# Loop and framework contacts in a nanobody designed against YjgF

A protein surface built from helices, strands and loops poses a mixed chemical problem. A binder must cover its apolar groups closely while compensating any polar group that loses contact with water. The target here was the translation initiation inhibitor YjgF from Acetobacter, and the binder was a nanobody (VHH). All structures were predicted, and every statement about binding came from a computed assessment of their interfaces, not from measurement.

Target sequence: MGNTVQNSADHRSGPHARVERTSGGLKISGLCAPHPEGESIAEQCRAALEAGATLLADYGYSMQDVTRVTYLVSDTRDFPSCFPTLRHVFSAISPSVTLMWVKKFSNPHVRIEFELGVEQGPA

Starting nanobody sequence: QLQLVESGGGLVQAGGSLRLSCTASGSAALMGWFRQGPGKEREFVAYIVISSGITYYADSVKGRFTISRDNAKNTLYLQMNSLKSEDTAVYYCAAFTLGGGPGSVWGKGTRVTVSS

Modelled complex:
């Protein structure tokens, strides 16, 4: 199991996604829409995941390799508008999921942020 | 596989009330209601965060609709009061699941028609 829901007060993030090699794979953190100003949470969700796919490809991975995902969400009211995108991207992959409600991000225009984990674990 | 079964739709006069139900076959992190009116895109109505019980409503229904859940029966309710003609739509139960991968699941919908 690896699925959790957590509450958080504030979340600090850097201006760019951060990529970290781990002993079993890769971790991408701080993954947000590149231009969140004026974008809905649904638009930000799509842009962030597209950026994530590109970044994974730079390291030889695809979204199909993702084993863990964390959703950090500040726009709780409108988060369900992301559901078609999230279903499209993740429904076949079955990563472990953490959902965190955050009060605000350092960039106030950001409404959703992702962390993606890739582990070369057992099938 | 999570399955959602809605019931309770029907024809009701403006100003009337109706209660929708949605029974889930498994666990969800969030459950809620969306609706699609004639010629319109599907829009958010209300949802509840299962772990905390916190609820959210679209501005158009706030004060008139109440979302609630019976955890023992894994059943979601939408009590709709003071119904208006613009509430006419197919209402869909939706769940955001964590088990079996992140994603959303939708019911087949139940039709609500509000006559003037």
């Amino acid at each position: 199991m690896g699925n959790t829901v957590q509450n958080s007060a504030d979340h600090r993030s850097g201006p760019h996604a951060r990529v970290e090699r781990t002993s079993g794979g890769l971790k991408i953190s701080g993954l947000c829409a590149p231009h969140p100003e004026g974008e809905s949470i649904a638009e930000q969700c799509r842009a962030a995941l597209e950026a994530g796919a590109t970044l994974l490809a730079d390291y030889g991975y695809s979204m199909q390799d993702v084993t863990r995902v964390t959703y950090l969400v500040s726009d709780t009211r409108d988060f369900p508008s992301c559901f078609p995108t999230l279903r499209h991207v993740f429904s076949a992959i079955s990563p472990s999921v953490t959902l965190m409600w955050v009060k605000k991000f350092s960039n106030p225009h950001v409404r959703i942020e992702f962390e993606l984990g890739v582990e070369q674990g057992p099938a | 596989q999570l399955q959602l079964v809605e019931s309770g739709g029907g024809l009701v006069q403006a100003g009337g009330s109706l209660r929708l139900s949605c029974t889930a076959s498994g666990s969800a992190a969030l459950m809620g209601w969306f609706r699609q009116g004639p010629g319109k895109e599907r829009e958010f109505v209300a949802y509840i965060v299962i772990s905390s019980g916190i609820t959210y409503y679209a501005d158009s229904v706030k004060g008139r609709f109440t979302i609630s859940r019976d955890n023992a029966k894994n059943t979601l309710y939408l009590q709709m009061n003071s119904l208006k003609s613009e509430d006419t739509a197919v209402y869909y139960c939706a769940a955001f699941t964590l088990g079996g991968g992140p994603g959303s699941v939708w019911g087949k919908g139940t039709r609500v028609t509000v006559s003037s």

Residues were numbered sequentially along each chain, without an antibody numbering scheme. Each variant was compared with its parent, the best design up to that point, and all replacements were in the nanobody.

## The binding loops and neighbouring framework

The starting design had no reliable placement on the target, so none of its residues could be assigned contacts. The first variant, p.Leu98Arg, exchanged an apolar side chain in the third binding loop (CDR3) for a long cation. Predicted binding was weaker, and the model remained too uncertain to show why.

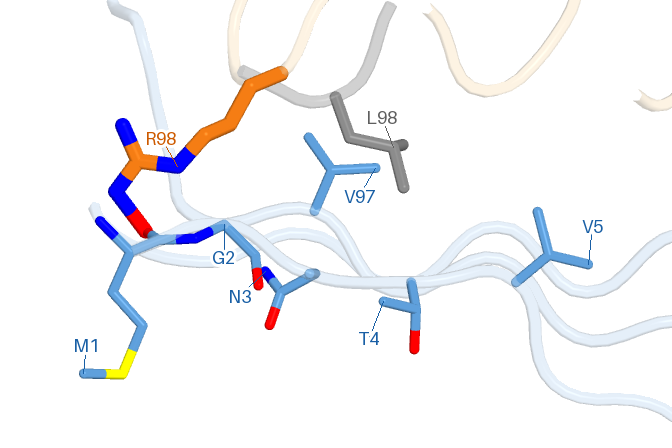
The p.Leu98Arg site with target Asn3, Thr4, Val5 and Val97, showing the old side chain in gray, the new one in orange and target residues in blue. Here and below, any dashes link polar atoms that lie close in one sampled model; only those that persist from model to model count as bonds in the text.

Further along CDR3, p.Gly103Ala added a methyl group to a flexible position. It was predicted to be neutral, left the orientation unresolved and was not retained.

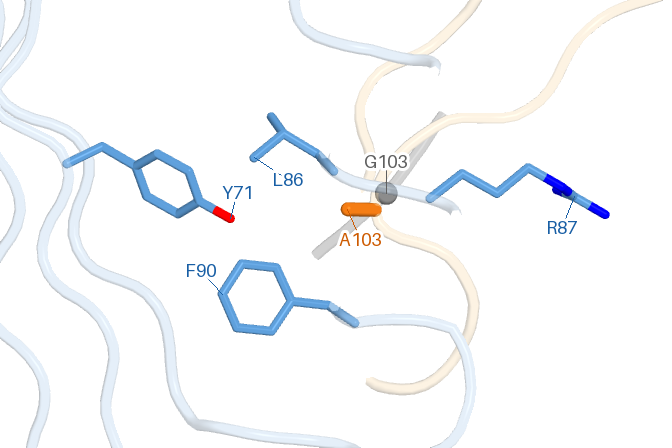
The p.Gly103Ala site with target Tyr71, Leu86, Arg87 and Phe90.

The variant p.Leu30Val/p.Pro102Arg shortened a side chain in the first loop (CDR1) and replaced a CDR3 proline with a charged residue. The predicted effect was negative and could not be assigned to either replacement alone.

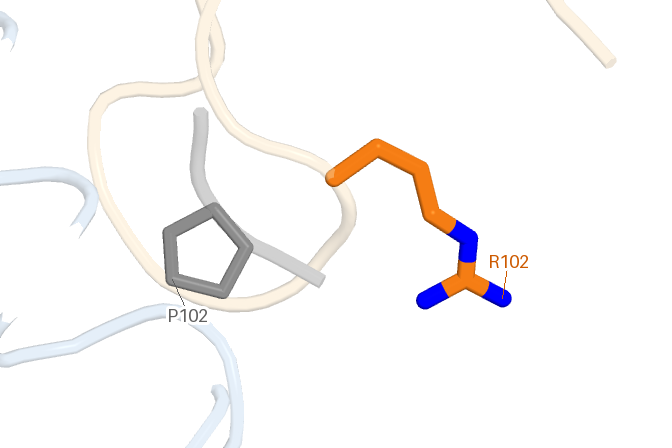
The p.Pro102Arg site, with the parent laid onto the new pose and no target residue close enough to draw.

In the second loop (CDR2), p.Ser51Gly removed a small polar side chain. This gave a poorer predicted binder, with no dependable contacts to explain the difference.

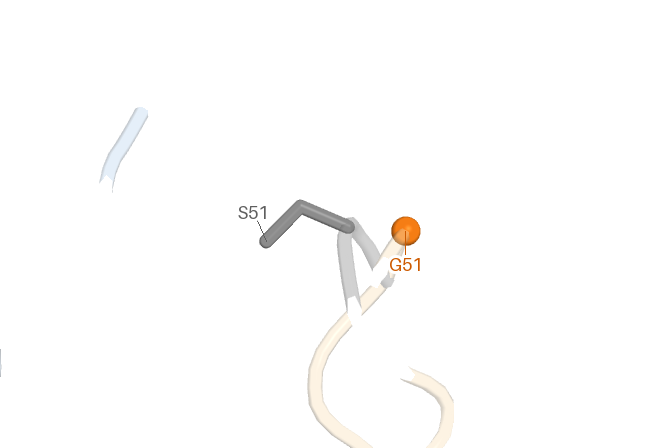
The p.Ser51Gly site, with the parent superposed and no target residue within drawing range.

The replacement p.Leu98Asp put a short anion in place of the CDR3 leucine. Unlike arginine, it left predicted binding about the same. The complex stayed poorly defined, and leucine was kept.

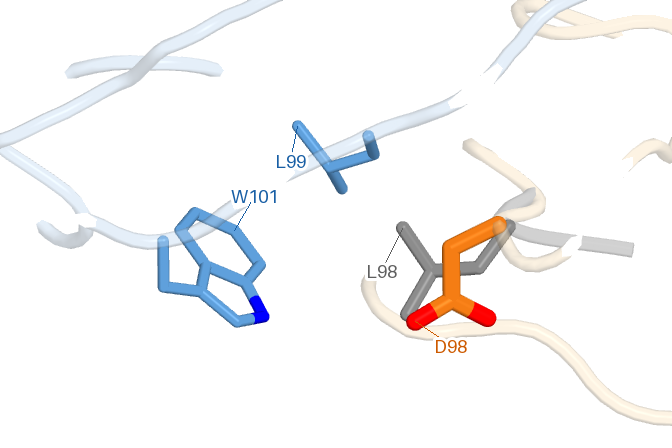
The p.Leu98Asp site with target Leu99 and Trp101, the parent superposed.

Just before CDR2, p.Tyr47Glu exchanged a framework aromatic ring for a carboxylate. The result was a predicted loss, again without a trustworthy model of the interface.

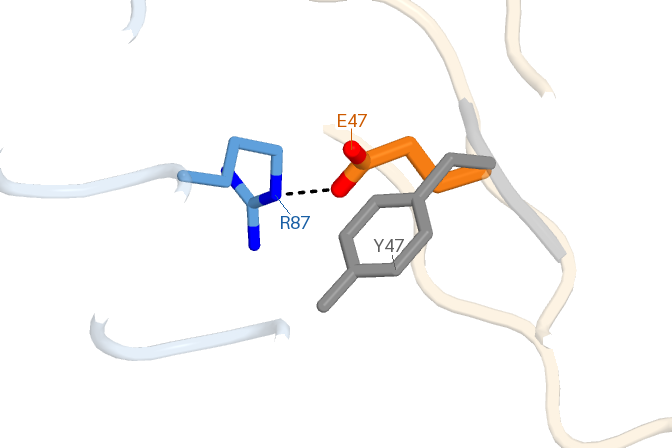
The p.Tyr47Glu site with target Arg87, the parent superposed.

In CDR1, p.Ala29Val introduced a larger, branched side chain. Predicted binding was essentially unchanged, and alanine stayed.

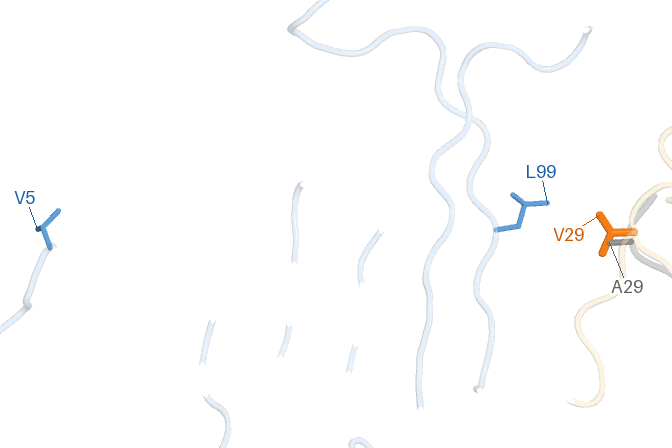
The p.Ala29Val site with target Val5 and Leu99.

At the next position, p.Leu30Asp placed a charge on a side chain of similar shape. It was predicted to be deleterious, although no specific interaction could be held responsible.

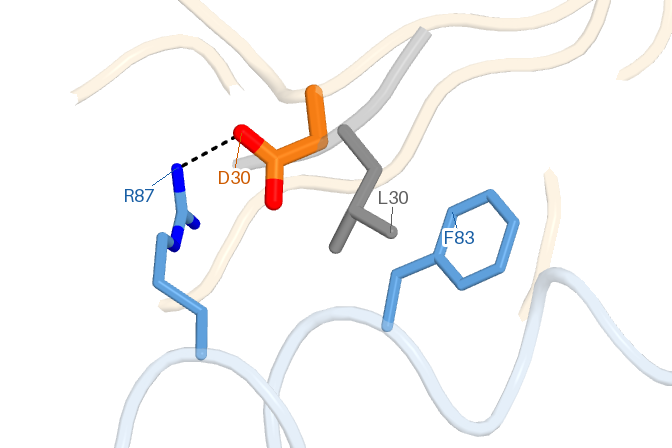
The p.Leu30Asp site with target Phe83 and Arg87, the parent superposed.

The pair p.Tyr47Trp/p.Pro102Met enlarged the framework aromatic and put a flexible apolar residue into CDR3. Its predicted effect was neutral, which could have reflected either tolerance or opposing effects. Neither replacement was carried forward.

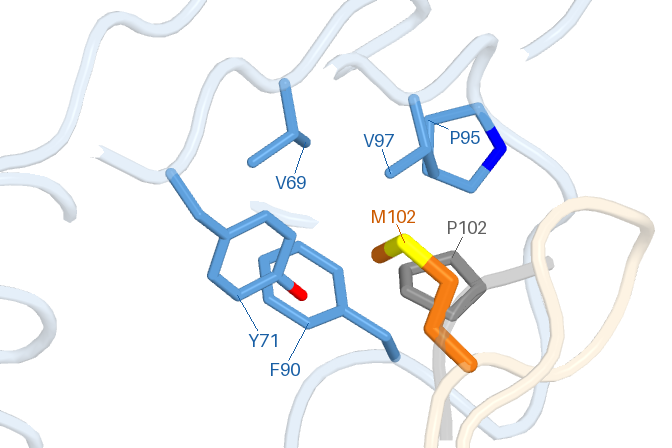
The p.Pro102Met site with target Val69, Tyr71, Phe90, Pro95 and Val97.

On the strand following CDR2, p.Tyr56Asp traded a broad ring for a small acid. Predicted binding was weaker, and the docking remained ambiguous.

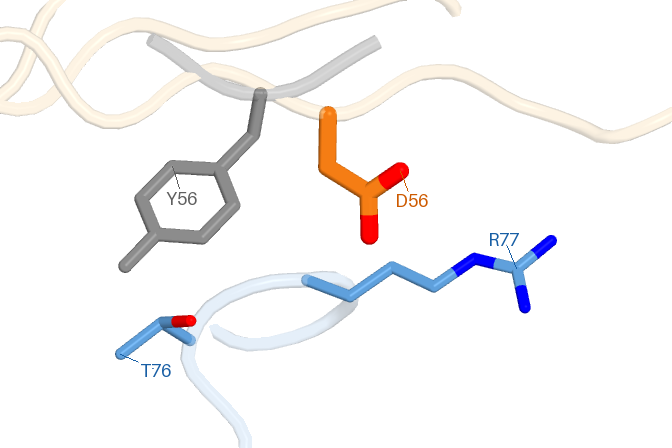
The p.Tyr56Asp site with target Thr76 and Arg77.

Near the end of CDR3, p.Ser104Arg added both bulk and positive charge. The predicted effect was negative, and the uncertain structure could not distinguish a steric cause from an electrostatic one.

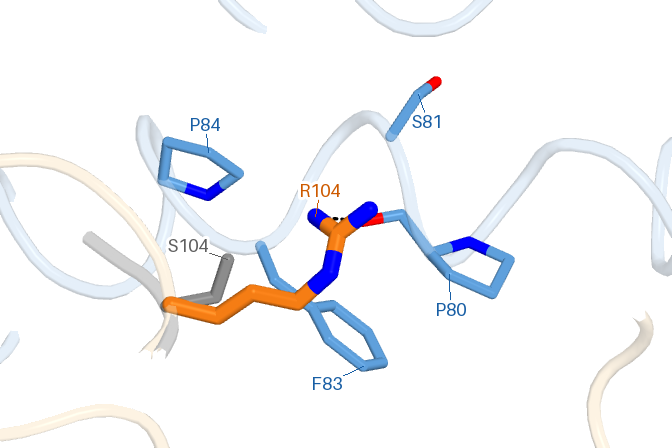
The p.Ser104Arg site with target Pro80, Ser81, Phe83 and Pro84, the parent superposed.

The replacement p.Leu30Phe kept this CDR1 position apolar but made it aromatic. It produced a predicted loss. With aspartate also disfavoured, and valine present in a poorer double variant, the position may have needed the size and shape of leucine as well as its hydrophobicity.

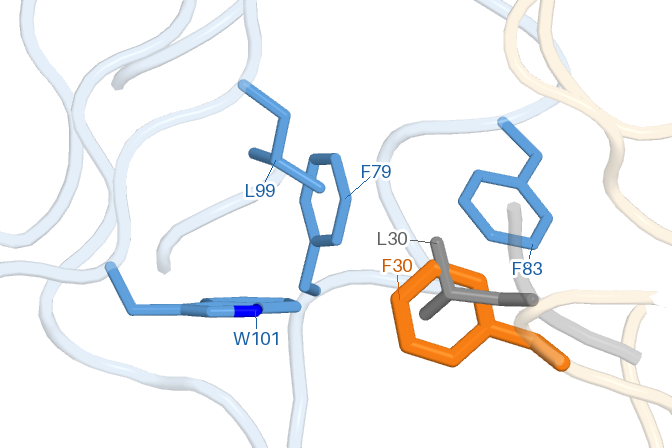
The p.Leu30Phe site with target Phe79, Phe83, Leu99 and Trp101.

Within CDR3, p.Phe96Leu/p.Pro102Gly removed an aromatic ring and loosened the backbone. The combination was predicted to be neutral and yielded no settled orientation, so the starting design remained the parent.

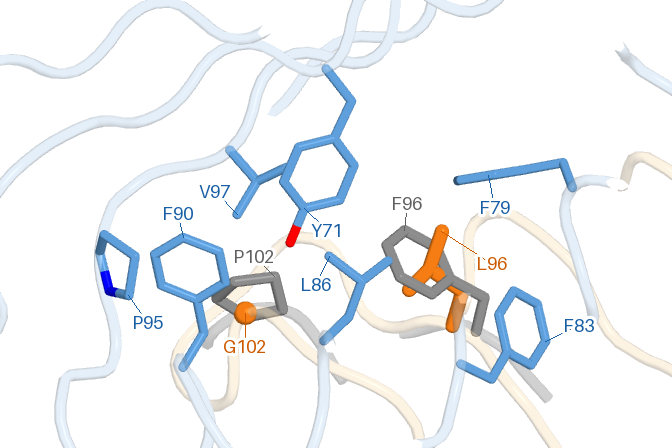
The p.Phe96Leu/p.Pro102Gly sites with target Tyr71, Phe79, Phe83, Pro95 and Val97.

## The CDR2 edge

The replacement p.Val49Ile lengthened a β-branched CDR2 side chain, which had no assignable contacts, by one carbon. Predicted binding was stronger, and this variant became the parent. The nanobody could now be placed on the target, with Ile49 only grazing target Thr76 and Trp101. The extra reach may have helped it meet the indole ring, although such light contact did not fully explain the gain.

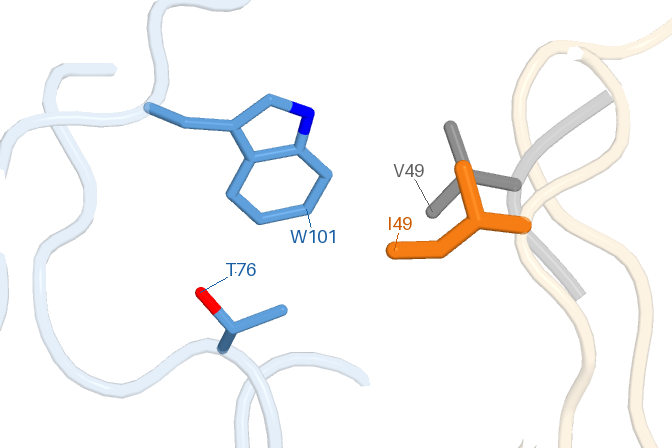
The p.Val49Ile site with target Thr76 and Trp101.

## CDR3 and the target's helical surface

In the new parent, nanobody Pro102 rested against target Ser91. The replacement p.Pro102Gly, now made alone, removed that ring. It gave a predicted gain and was carried forward. The Gly102 backbone formed a hydrogen bond to target Tyr71, and elsewhere the backbone of nanobody Tyr57 gained one to target Arg77.

Proline restricts the backbone and lacks an amide hydrogen, so glycine probably let the loop present its peptide groups more favourably. Removing proline had not been sufficient earlier, whether with arginine, methionine or glycine itself. Those variants, however, each carried a second replacement and lacked Ile49, so the benefit may have depended on context.

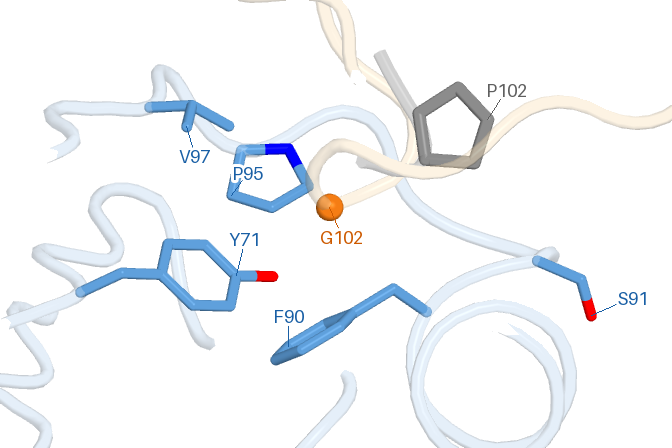
The p.Pro102Gly site with target Tyr71, Phe90, Ser91, Pro95 and Val97.

The variant p.Ala94Val/p.Thr97Arg altered the first part of CDR3, where Ala94 had lightly touched target Phe83 and Thr97 had brushed target Val97. It was a better predicted binder, and both replacements were kept. Val94 packed against the Phe83 ring, whereas Arg97 remained in marginal contact with target Val97.

The surrounding interface also shifted. Nanobody Phe34 came to lie against target Pro84, nanobody Leu98 met target Leu99, and nanobody Gly99 formed a hydrogen bond with target Val97 through both backbones. In exchange, nanobody Phe96 lost its packing with target Leu86, Leu98 its packing with target Val97, and Gly102 its bond to target Tyr71. Better filling of the space beside Phe83 and the new backbone pairing were plausible causes of the gain, but neither replacement was tested alone.

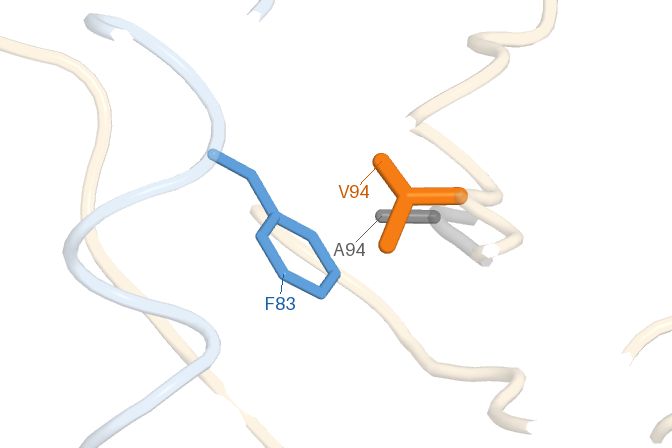
The p.Ala94Val site with target Phe83.

## The CDR3 tip, the target strand and the N-terminal segment

Nanobody Leu98 lay against target Asn3, Thr4 and Leu99, bridging the N-terminal segment and a strand. The replacement p.Leu98Gly removed this side chain. Predicted binding was far weaker, and the parent was retained. Gly98 made only glancing contact with target Val97, and nanobody Gly101 and Gly102 lost their main-chain hydrogen bonds with target Pro95.

The leucine probably anchored the loop so that the following glycines could pair with the target backbone. Aspartate had been tolerated here and arginine had not, but both were tested in a design with no defined binding mode, where such an anchor may not yet have been seated.

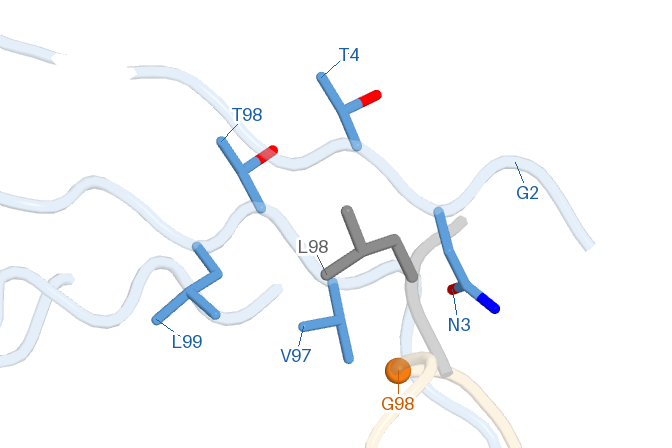
The p.Leu98Gly site with target Asn3, Thr4, Val97 and Leu99.

The adjacent replacement, p.Gly99Val, added a branched side chain to the residue whose backbone paired with target Val97. The predicted loss was large, and glycine was kept. Val99 merely skimmed target Pro95, and the bond to Val97 disappeared. So did the bonds from nanobody Gly101 and Gly102 to Pro95 and the packing of Leu98 against target Leu99.

New hydrogen bonds, from the Gly102 backbone to target Tyr71 and from nanobody Ser104 to the backbone of target Phe83, did not compensate. Valine most likely prevented the close approach or the backbone conformation that glycine allowed, displacing the loop as a whole.

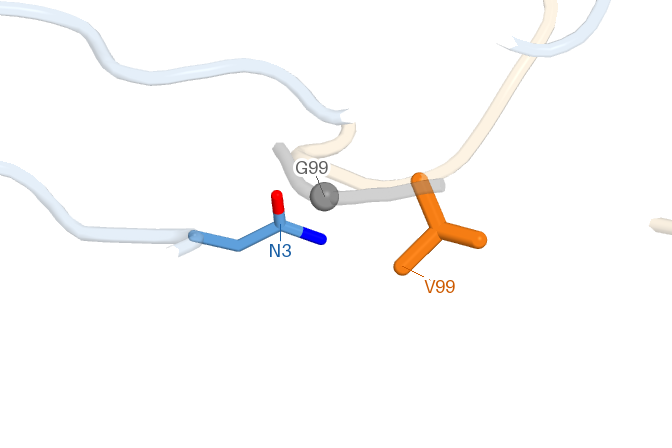
The p.Gly99Val site with target Asn3, the parent superposed.

The variant p.Ile50Val/p.Gly100His trimmed a CDR2 residue with no persistent target contact and enlarged a CDR3 glycine that lightly touched target Pro95 and Ser96. The predicted effect was positive, and both replacements were retained. Val50 likewise had no steady partner, and His100 touched the same residues just as lightly, while nanobody Ser27 gained a hydrogen bond to target Asn3. The local contacts did not explain the gain. An indirect adjustment of the loops was possible, but it could not be credited to either replacement.

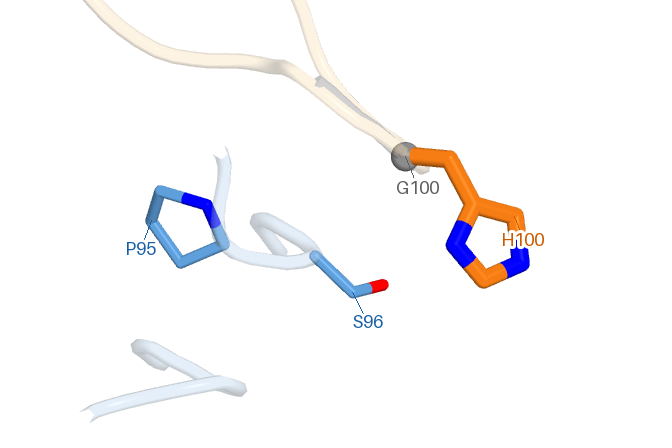
The p.Gly100His site with target Pro95 and Ser96.

## The assembled interface

The best design of the series carried p.Val49Ile/p.Ile50Val/p.Ala94Val/p.Thr97Arg/p.Gly100His/p.Pro102Gly. It was a far better predicted binder than the starting design, and its interface was modelled with confidence.

Final nanobody sequence: QLQLVESGGGLVQAGGSLRLSCTASGSAALMGWFRQGPGKEREFVAYIIVSSGITYYADSVKGRFTISRDNAKNTLYLQMNSLKSEDTAVYYCVAFRLGHGGGSVWGKGTRVTVSS

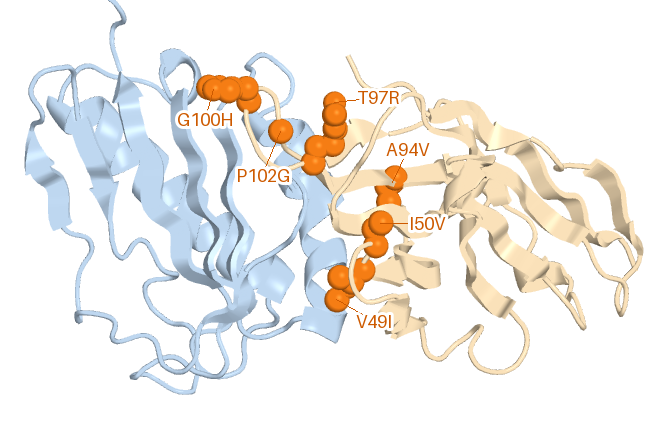
The whole final complex, with the target in pale blue, the nanobody in pale orange and side chains that differ from the start as orange spheres.

The predictions favoured a binder that covered the target's apolar surface with aromatic and aliphatic side chains. Target Phe83 was central, surrounded by nanobody Phe34, Val94, Phe96, Ser104 and Trp106, with Phe96 also reaching target Tyr71, Phe79, Val97 and Leu99. Nanobody Leu30 and Ile49 covered target Trp101, while Phe34, Phe44 and Tyr47 met target Pro80. At the polar margin, target Arg77 lay against nanobody Tyr56, bonded to the Tyr57 backbone and formed a salt bridge with Asp59. Several of these positions were never varied, so their roles rested on the model alone, as did a possible repulsion between nanobody Arg42 and target Arg87.

In CDR3, the predictions favoured a leucine anchor at position 98 and glycines at 99, 101 and 102 that paired with the backbone of target Val97 and Pro95, while position 100 accommodated histidine. Less securely, because those complexes were poorly defined, they disfavoured acids in place of nanobody Tyr47 or Tyr56, aspartate or phenylalanine at 30, glycine at 51 and arginine at 98 or 104. The changes they opposed most strongly were removing the side chain of nanobody Leu98 and placing a branched one at Gly99.